Engineer: The target is an RNA polymerase alpha subunit C-terminal domain-containing protein from Candidatus Moranbacteria.

Target sequence: MNVEIKLSGITVNTLARMQIIFGNRLKIVNFSENTQLFDVIFISEFPDDNEPSLDEMFGLVIRVVNEVNIKTLNCSVDNIGLLSHTVNCLKRADINTVKDLIGQTERDLVRIMGVSSSTIEDIRKVLAKVGFTLKG

Starting minibinder sequence: MSEKYDIDMEGIEFRLEMKKEIKEELKEFKKNGGDKHQKVALFVMMISLLVFLLQLLDKLEEKEEN

A model of the two together, with the target as the first chain:
Amino acid sequence: MNVEIKLSGITVNTLARMQIIFGNRLKIVNFSENTQLFDVIFISEFPDDNEPSLDEMFGLVIRVVNEVNIKTLNCSVDNIGLLSHTVNCLKRADINTVKDLIGQTERDLVRIMGVSSSTIEDIRKVLAKVGFTLKG
Amino acid sequence: MSEKYDIDMEGIEFRLEMKKEIKEELKEFKKNGGDKHQKVALFVMMISLLVFLLQLLDKLEEKEEN
Repeated sequence: MNVEIKLSGITVNTLARMQIIFGNRLKIVNFSENTQLFDVIFISEFPDDNEPSLDEMFGLVIRVVNEVNIKTLNCSVDNIGLLSHTVNCLKRADINTVKDLIGQTERDLVRIMGVSSSTIEDIRKVLAKVGFTLKG
Repeated sequence: MSEKYDIDMEGIEFRLEMKKEIKEELKEFKKNGGDKHQKVALFVMMISLLVFLLQLLDKLEEKEEN
């Protein structure tokens, strides 16, 4: 069985990392000068794969998650994709880095002026993307 | 015969809890000898997550350089 996976909207830096990981299995099919983004395809045959290819993919996912976690811990809360309202609330409470944020419980956060259930949901969604949870 | 997936990185929303879900699905797939469609779905999910994380990492590194 042949599988074609097209990925659209790839930056040049992400493409470079993908080429290191996948080598010749990855093919560039489009480049938009207007957006500076690539479209790529990955074509694979799936005849038999209880094999390490799925395990290798999961291992790669884990390694990249760990790298993102390390860099994210040291980031300001305004650099990880939180909504502007959420960022403003956190900074007024002197919660400036992701490391500071994950040191808080939900109970701690609901006491901050302007924090609502939607604010907590924004925080939970963004933290989950990079493997973090709130304390406790 | 062939299956095609078209994934737009701008439209992807991911929860990191999906990492645990993928691990459980992979374990059950290997234990039960799942079909090729389940294997493909797992592979697509893992590639989507991997590329999403690489794009996020790129954004984080961009801010460090300036």

Analyst: All the structures and binding effects here are computed, and none is measured.

Engineer: The first design changes binder lysine 19 to phenylalanine and isoleucine 47 to valine. The old residues touch target Ile62 and Phe42, respectively. What happens?

Analyst: It is predicted to bind better, and both replacements carry forward. Phe19 lies across target Phe58, Val61, Ile62 and Val65, while Val47 meets target Ile5 and Phe22. A ring probably suits that hydrophobic helix face better than lysine, though either replacement could be responsible.

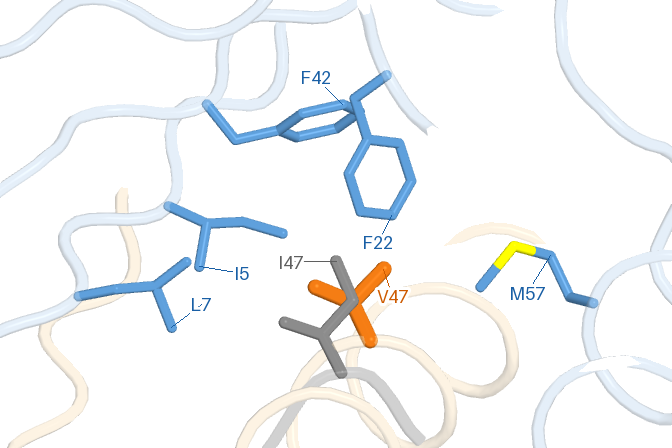
Isoleucine 47 to valine, with the old side chain gray, the new one orange and target residues, including Ile5, Phe22 and Phe42, blue. The close-ups each come from a single predicted structure, whose polar contacts are dashed; a bond that most other predictions lack is treated as absent in the text.

Engineer: What about leucine 26 to isoleucine and leucine 53 to alanine? Leu26 rests on target Leu54 and Phe58, and Leu53 on target Val64 and Val65.

Analyst: Predicted binding is worse than for the best design so far, so both are dropped. Ile26 keeps only target Phe58, and Ala53 only target Val64, suggesting thinner hydrophobic packing on both binder helices.

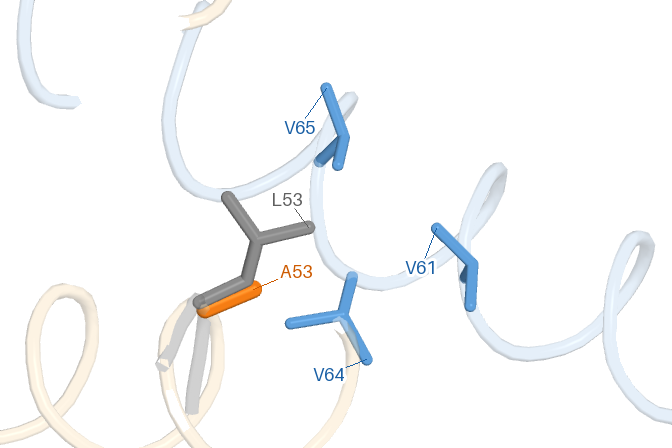
Leucine 53 to alanine, beside target Val61, Val64 and Val65.

Engineer: And lysine 23 to aspartate with lysine 36 to tyrosine? They touch target Phe58 and Met1, respectively.

Analyst: The pair is predicted to be deleterious. Both contacts persist and Tyr36 adds target Phe46, but binder Val40 loses target Met1. The contacts offer no clear explanation.

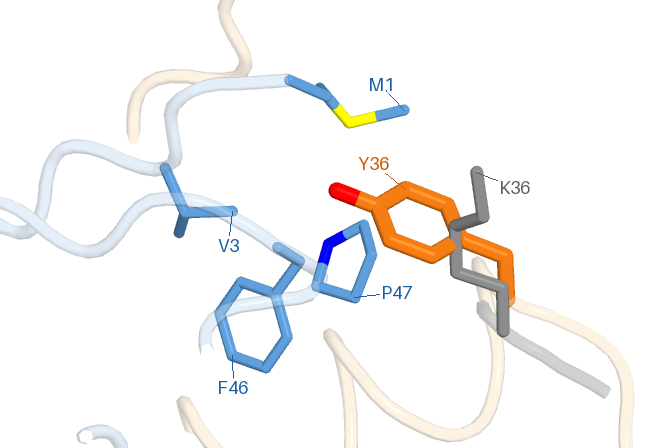
Lysine 36 to tyrosine, near target Met1, Val3 and Phe46.

Engineer: Take leucine 53 to valine and glutamine 55 to threonine. Leu53 covers target Val64 and Val65, while Gln55 hydrogen-bonds to target Gly9, Thr11 and Thr14.

Analyst: This design is predicted to bind worse. Val53 keeps both partners, but Thr55 only grazes target Thr14. Threonine is probably too short to make glutamine's hydrogen bonds.

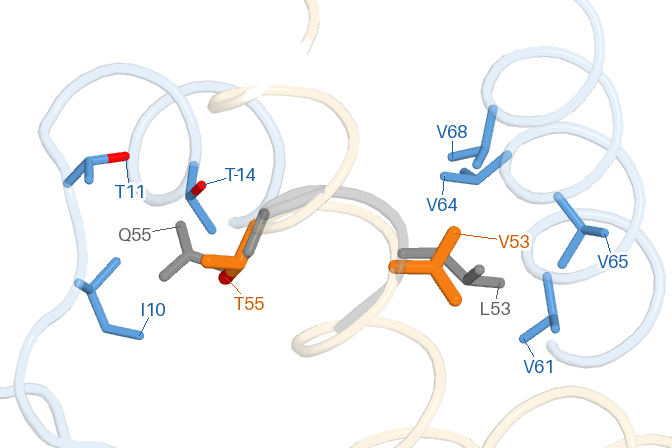
Leucine 53 to valine and glutamine 55 to threonine, with target Thr11, Thr14, Val64 and Val65.

Engineer: How do leucine 57 to valine and leucine 60 to lysine fare? Both leucines contact target Val68 and Lys71, and Leu57 also meets target Glu67.

Analyst: They are predicted to be strongly deleterious. Val57 retains its partners, while Lys60 leaves target Val68 and sits against Lys71, Thr72 and Cys75. Its hydrogen bond to that threonine may not repay the lost hydrophobic contact and the neighboring positive charge.

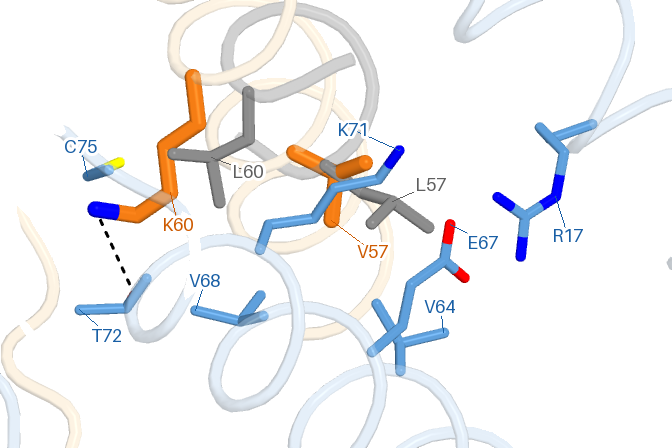
Leucine 57 to valine and leucine 60 to lysine, with target Glu67, Val68, Lys71 and Thr72.

Engineer: Next come glutamate 13 to isoleucine and phenylalanine 19 to tryptophan. Glu13 brushes target Lys129, and Phe19 covers the target patch around Val61.

Analyst: Binding is predicted to be worse. Ile13 has no stable partner, and Trp19 covers the same patch, but binder Ile22 loses target Phe58. The larger ring may disturb nearby packing.

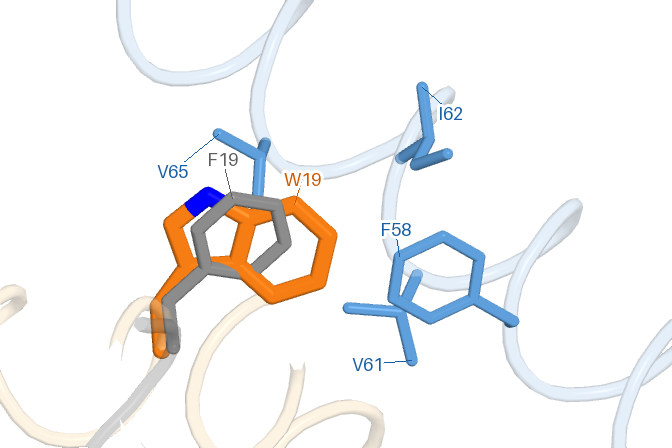
Phenylalanine 19 to tryptophan, with target Phe58, Val61, Ile62 and Val65.

Engineer: What of isoleucine 7 to threonine and phenylalanine 14 to tyrosine? Ile7 touches target Leu7 and pairs with the backbone of Lys6 and Ser8, while Phe14 meets target Val130.

Analyst: Together they are predicted to be neutral, and neither is kept. Both positions lose steady contact. New contacts from binder Arg15 and Leu16 to target Val130 and Gly131 may compensate.

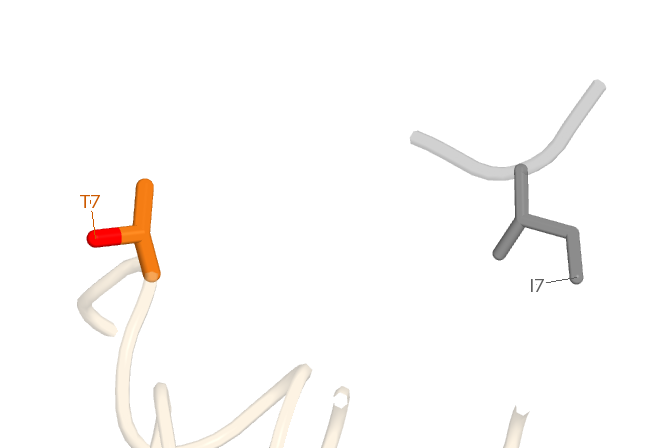
Isoleucine 7 to threonine, with the old binder overlaid on the new pose and no target residue near enough to draw.

Engineer: And methionine 9 to threonine with leucine 26 to threonine? Met9 touches target Ile10 and bonds to the Ser8 backbone, while Leu26 covers target Leu54 and Phe58.

Analyst: That design is predicted to bind worse. Thr9 hydrogen-bonds to the backbone of target Ser8 and Gly9 but loses Ile10, and Thr26 has no lasting contact. Threonine seems too small and polar to replace the lost packing.

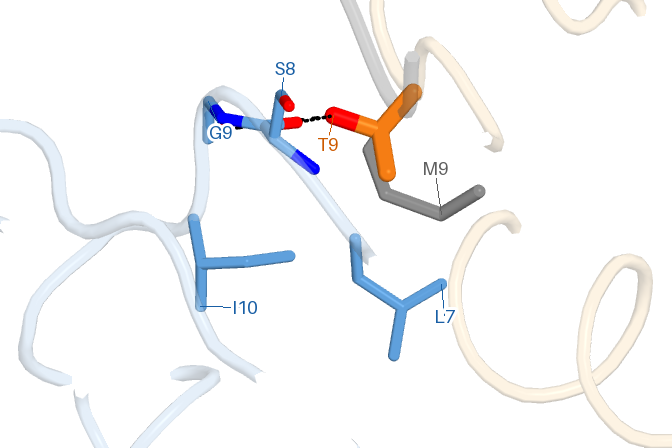
Methionine 9 to threonine, beside target Ser8, Gly9 and Ile10.

Engineer: Consider histidine 37 to glutamate and phenylalanine 43 to leucine. His37 touches target Met1, and Phe43 sits among target Phe42, Phe46, Leu54 and Met57.

Analyst: The predicted effect is neutral, so the best design so far stands. Glu37 makes no steady contact, but Leu43 keeps those partners except target Leu54, which may be enough.

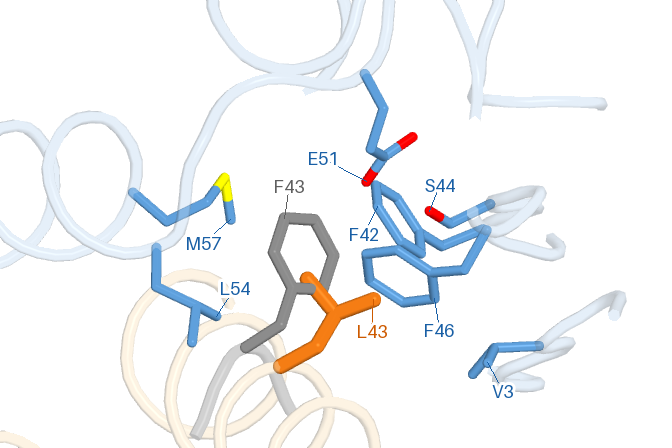
Phenylalanine 43 to leucine, among target Phe42, Phe46, Leu54 and Met57.

Engineer: What follows from phenylalanine 19 to valine and leucine 60 to aspartate? Phe19 spans target Phe58, Val61, Ile62 and Val65, and Leu60 meets target Val68 and Lys71.

Analyst: These replacements are predicted to be deleterious. Val19 reaches only target Phe58, and Asp60 only target Lys71. Reduced hydrophobic coverage is the likely cost.

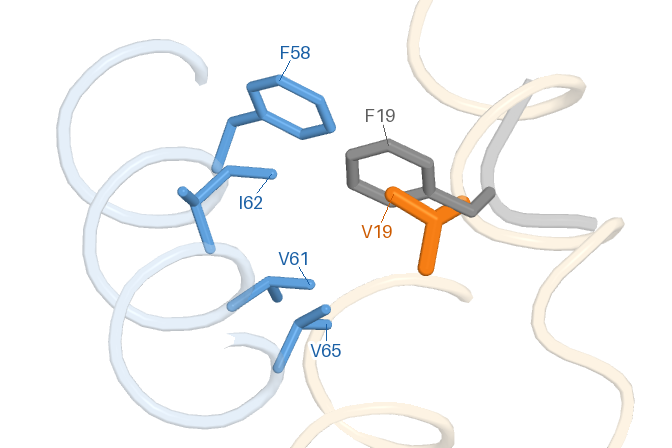
Phenylalanine 19 to valine, with target Phe58, Val61, Ile62 and Val65.

Engineer: How about tyrosine 5 to tryptophan and glutamate 13 to tyrosine? Tyr5 touches target Val3 and Ile5 and pairs with the backbone of Glu4 and Lys6. Glu13 grazes target Lys129.

Analyst: Predicted binding is about the same, and neither is kept. Both new rings lie against target Lys129, and position 5 loses its strand pairing. The contacts don't explain why this costs so little.

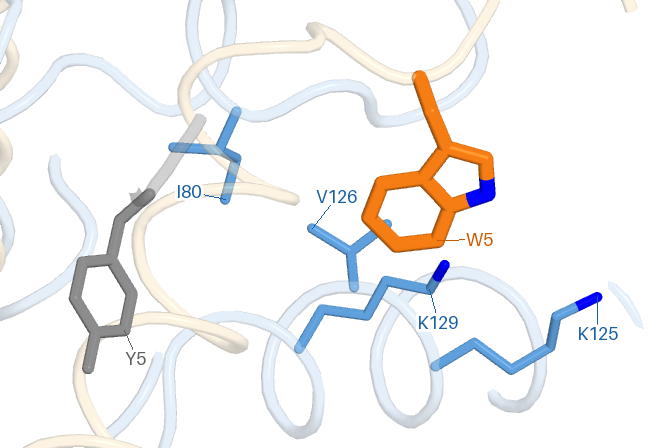
Tyrosine 5 to tryptophan, with the old binder overlaid on the new pose, near target Lys125, Val126 and Lys129.

Engineer: And glutamate 10 to methionine with leucine 42 to valine? They contact target Leu37 and Leu54, respectively.

Analyst: The design is predicted to bind worse. Both contacts survive and Met10 adds target Gly9, while binder Lys39 loses target Leu54. Looser packing there might contribute, but the cause is unclear.

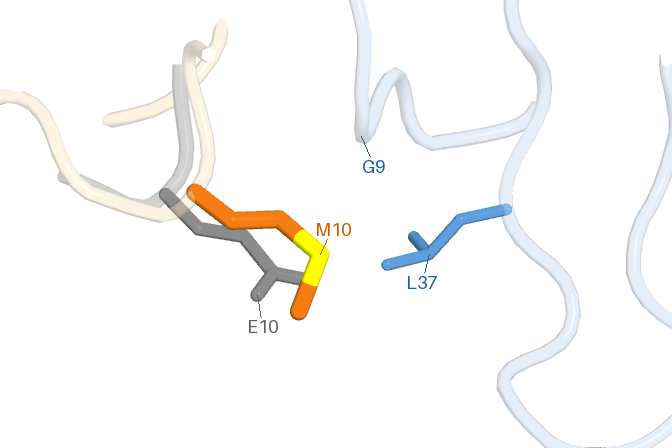
Glutamate 10 to methionine, near target Gly9 and Leu37.

Engineer: Now take binder leucine 26 to tyrosine and leucine 54 to tyrosine. The former touches target Leu54 and Phe58, the latter target Thr14, Arg17 and Val64.

Analyst: The pair is predicted to be beneficial, making this the best design so far. Tyr26 keeps its partners and hydrogen-bonds to target Asp55, while Tyr54 extends to target Met18 and Ile21. Both sites appear to have room for a ring, though their contributions can't be separated.

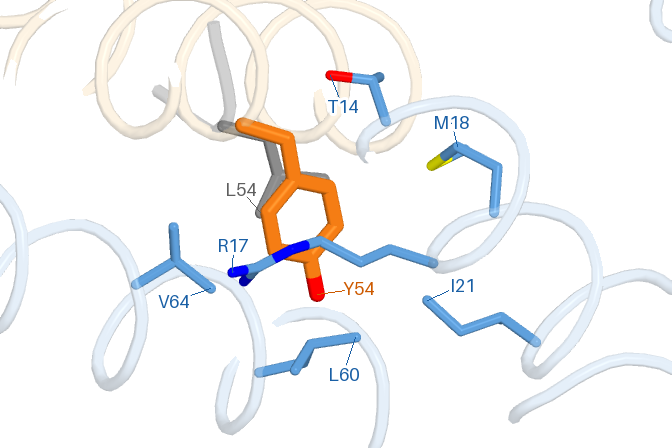
Leucine 54 to tyrosine, among target Thr14, Arg17, Met18, Ile21 and Val64.

Engineer: What about leucine 50 to glycine and aspartate 58 to serine? Leu50 contacts target Met18, Leu60 and Val64, while Asp58 hydrogen-bonds to target Thr11 and Thr14 and touches Asn13.

Analyst: This one is predicted to bind far worse. Gly50 scarcely reaches target Val64, and Ser58 only brushes target Asn13, without those bonds. Glycine probably also leaves a cavity and weakens the binder helix.

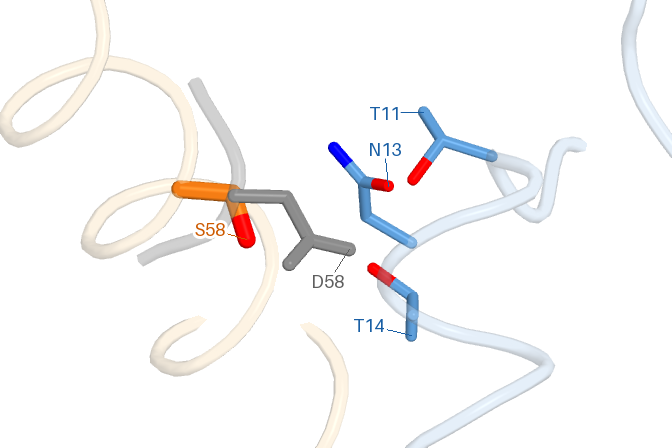
Aspartate 58 to serine, beside target Thr11, Asn13 and Thr14.

Engineer: And phenylalanine 14 to asparagine with valine 51 to alanine? Phe14 now has no steady contact, while Val51 touches target Leu7 and Met18.

Analyst: Binding is predicted to be better, and both carry forward. Asn14 also lacks a stable partner, and Ala51 keeps only target Met18. Binder Ser2, Asp8 and Met9 gain contacts with target Asn2, Ser8 and Gly9, so the strand may settle more closely, but that explanation is tentative.

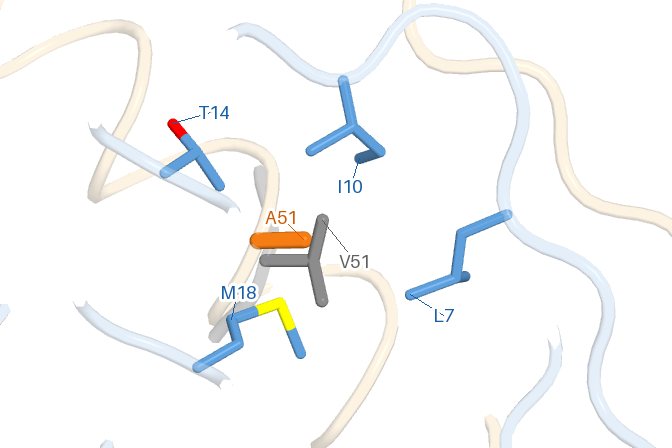
Valine 51 to alanine, near target Leu7, Ile10, Thr14 and Met18.

Engineer: How do leucine 42 to tyrosine and leucine 53 to arginine do? Leu42 meets target Leu54, and Leu53 covers target Val64, Val65 and Val68.

Analyst: They are predicted to be strongly deleterious. Tyr42 hardly reaches target Leu54, and Arg53 retains only target Val65. A charged group is probably a poor match for this cluster of valines.

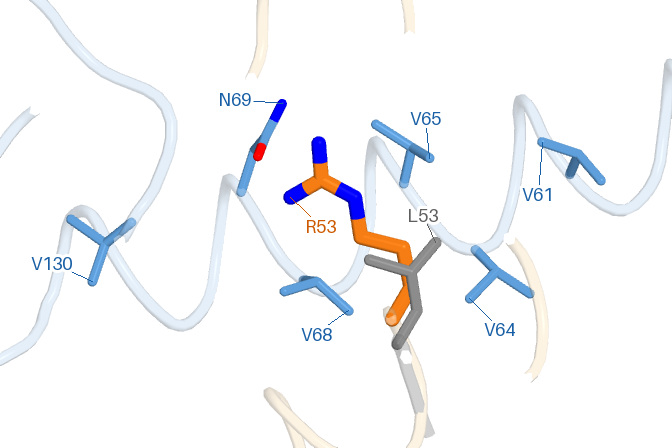
Leucine 53 to arginine, with target Val64, Val65 and Val68.

Engineer: What of methionine 1 to glycine and leucine 56 to serine? Binder Met1 pairs with the backbone of target Asn2, and Leu56 touches target Val68.

Analyst: The pair is predicted to be neutral and isn't kept. Gly1 skims target Met1 and Asn2, while Ser56 still meets target Val68. New contacts from binder Arg15 to target Asn69, Ala128 and Gly131 may offset any loss.

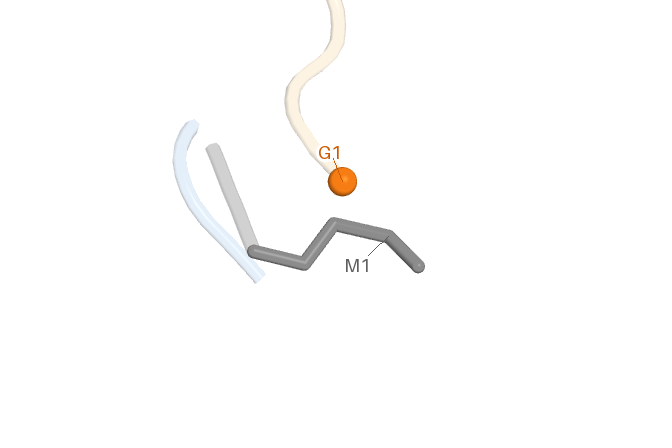
Methionine 1 to glycine, with no target residue close enough to draw.

Engineer: Which design is best overall?

Analyst: The one carrying Asn14, Phe19, Tyr26, Val47, Ala51 and Tyr54. It is predicted to bind far better than the start, with a confidently modelled interface.

Final sequence: MSEKYDIDMEGIENRLEMFKEIKEEYKEFKKNGGDKHQKVALFVMMVSLLAFLYQLLDKLEEKEEN

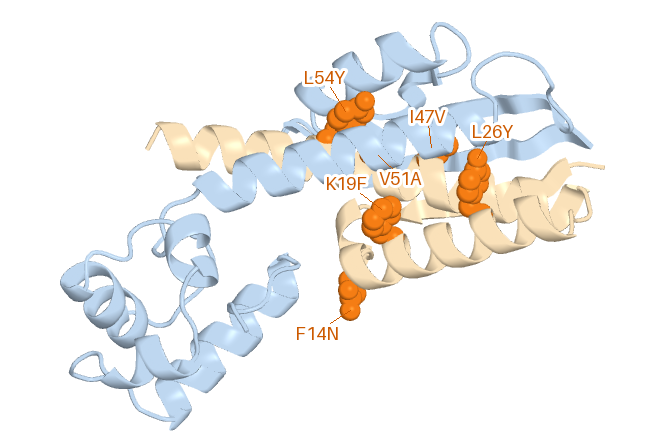
The final complex, with the target pale blue, the binder pale orange and side chains that differ from the start as orange spheres.

Engineer: What does this target want from a binder?

Analyst: The predictions favor hydrophobic coverage of the target helix from Leu54 to Val68. On the binder, that means phenylalanine at 19, leucines at 42, 50, 53, 57 and 60, and a tyrosine at 26 that also bonds to target Asp55. Near target Met18, they favor tyrosine at binder position 54 beside a small alanine at 51. Binder Gln55 and Asp58 supply polar contacts along the target from Gly9 to Arg17. The binder's opening strand pairs with the target's, but appears more tolerant of change.

Because the replacements come in pairs, each preference is an inference. The predictions argue against charge at binder positions 53 and 60, tryptophan or valine at 19, isoleucine or threonine at 26, and shorter side chains at 50, 53, 55 and 58.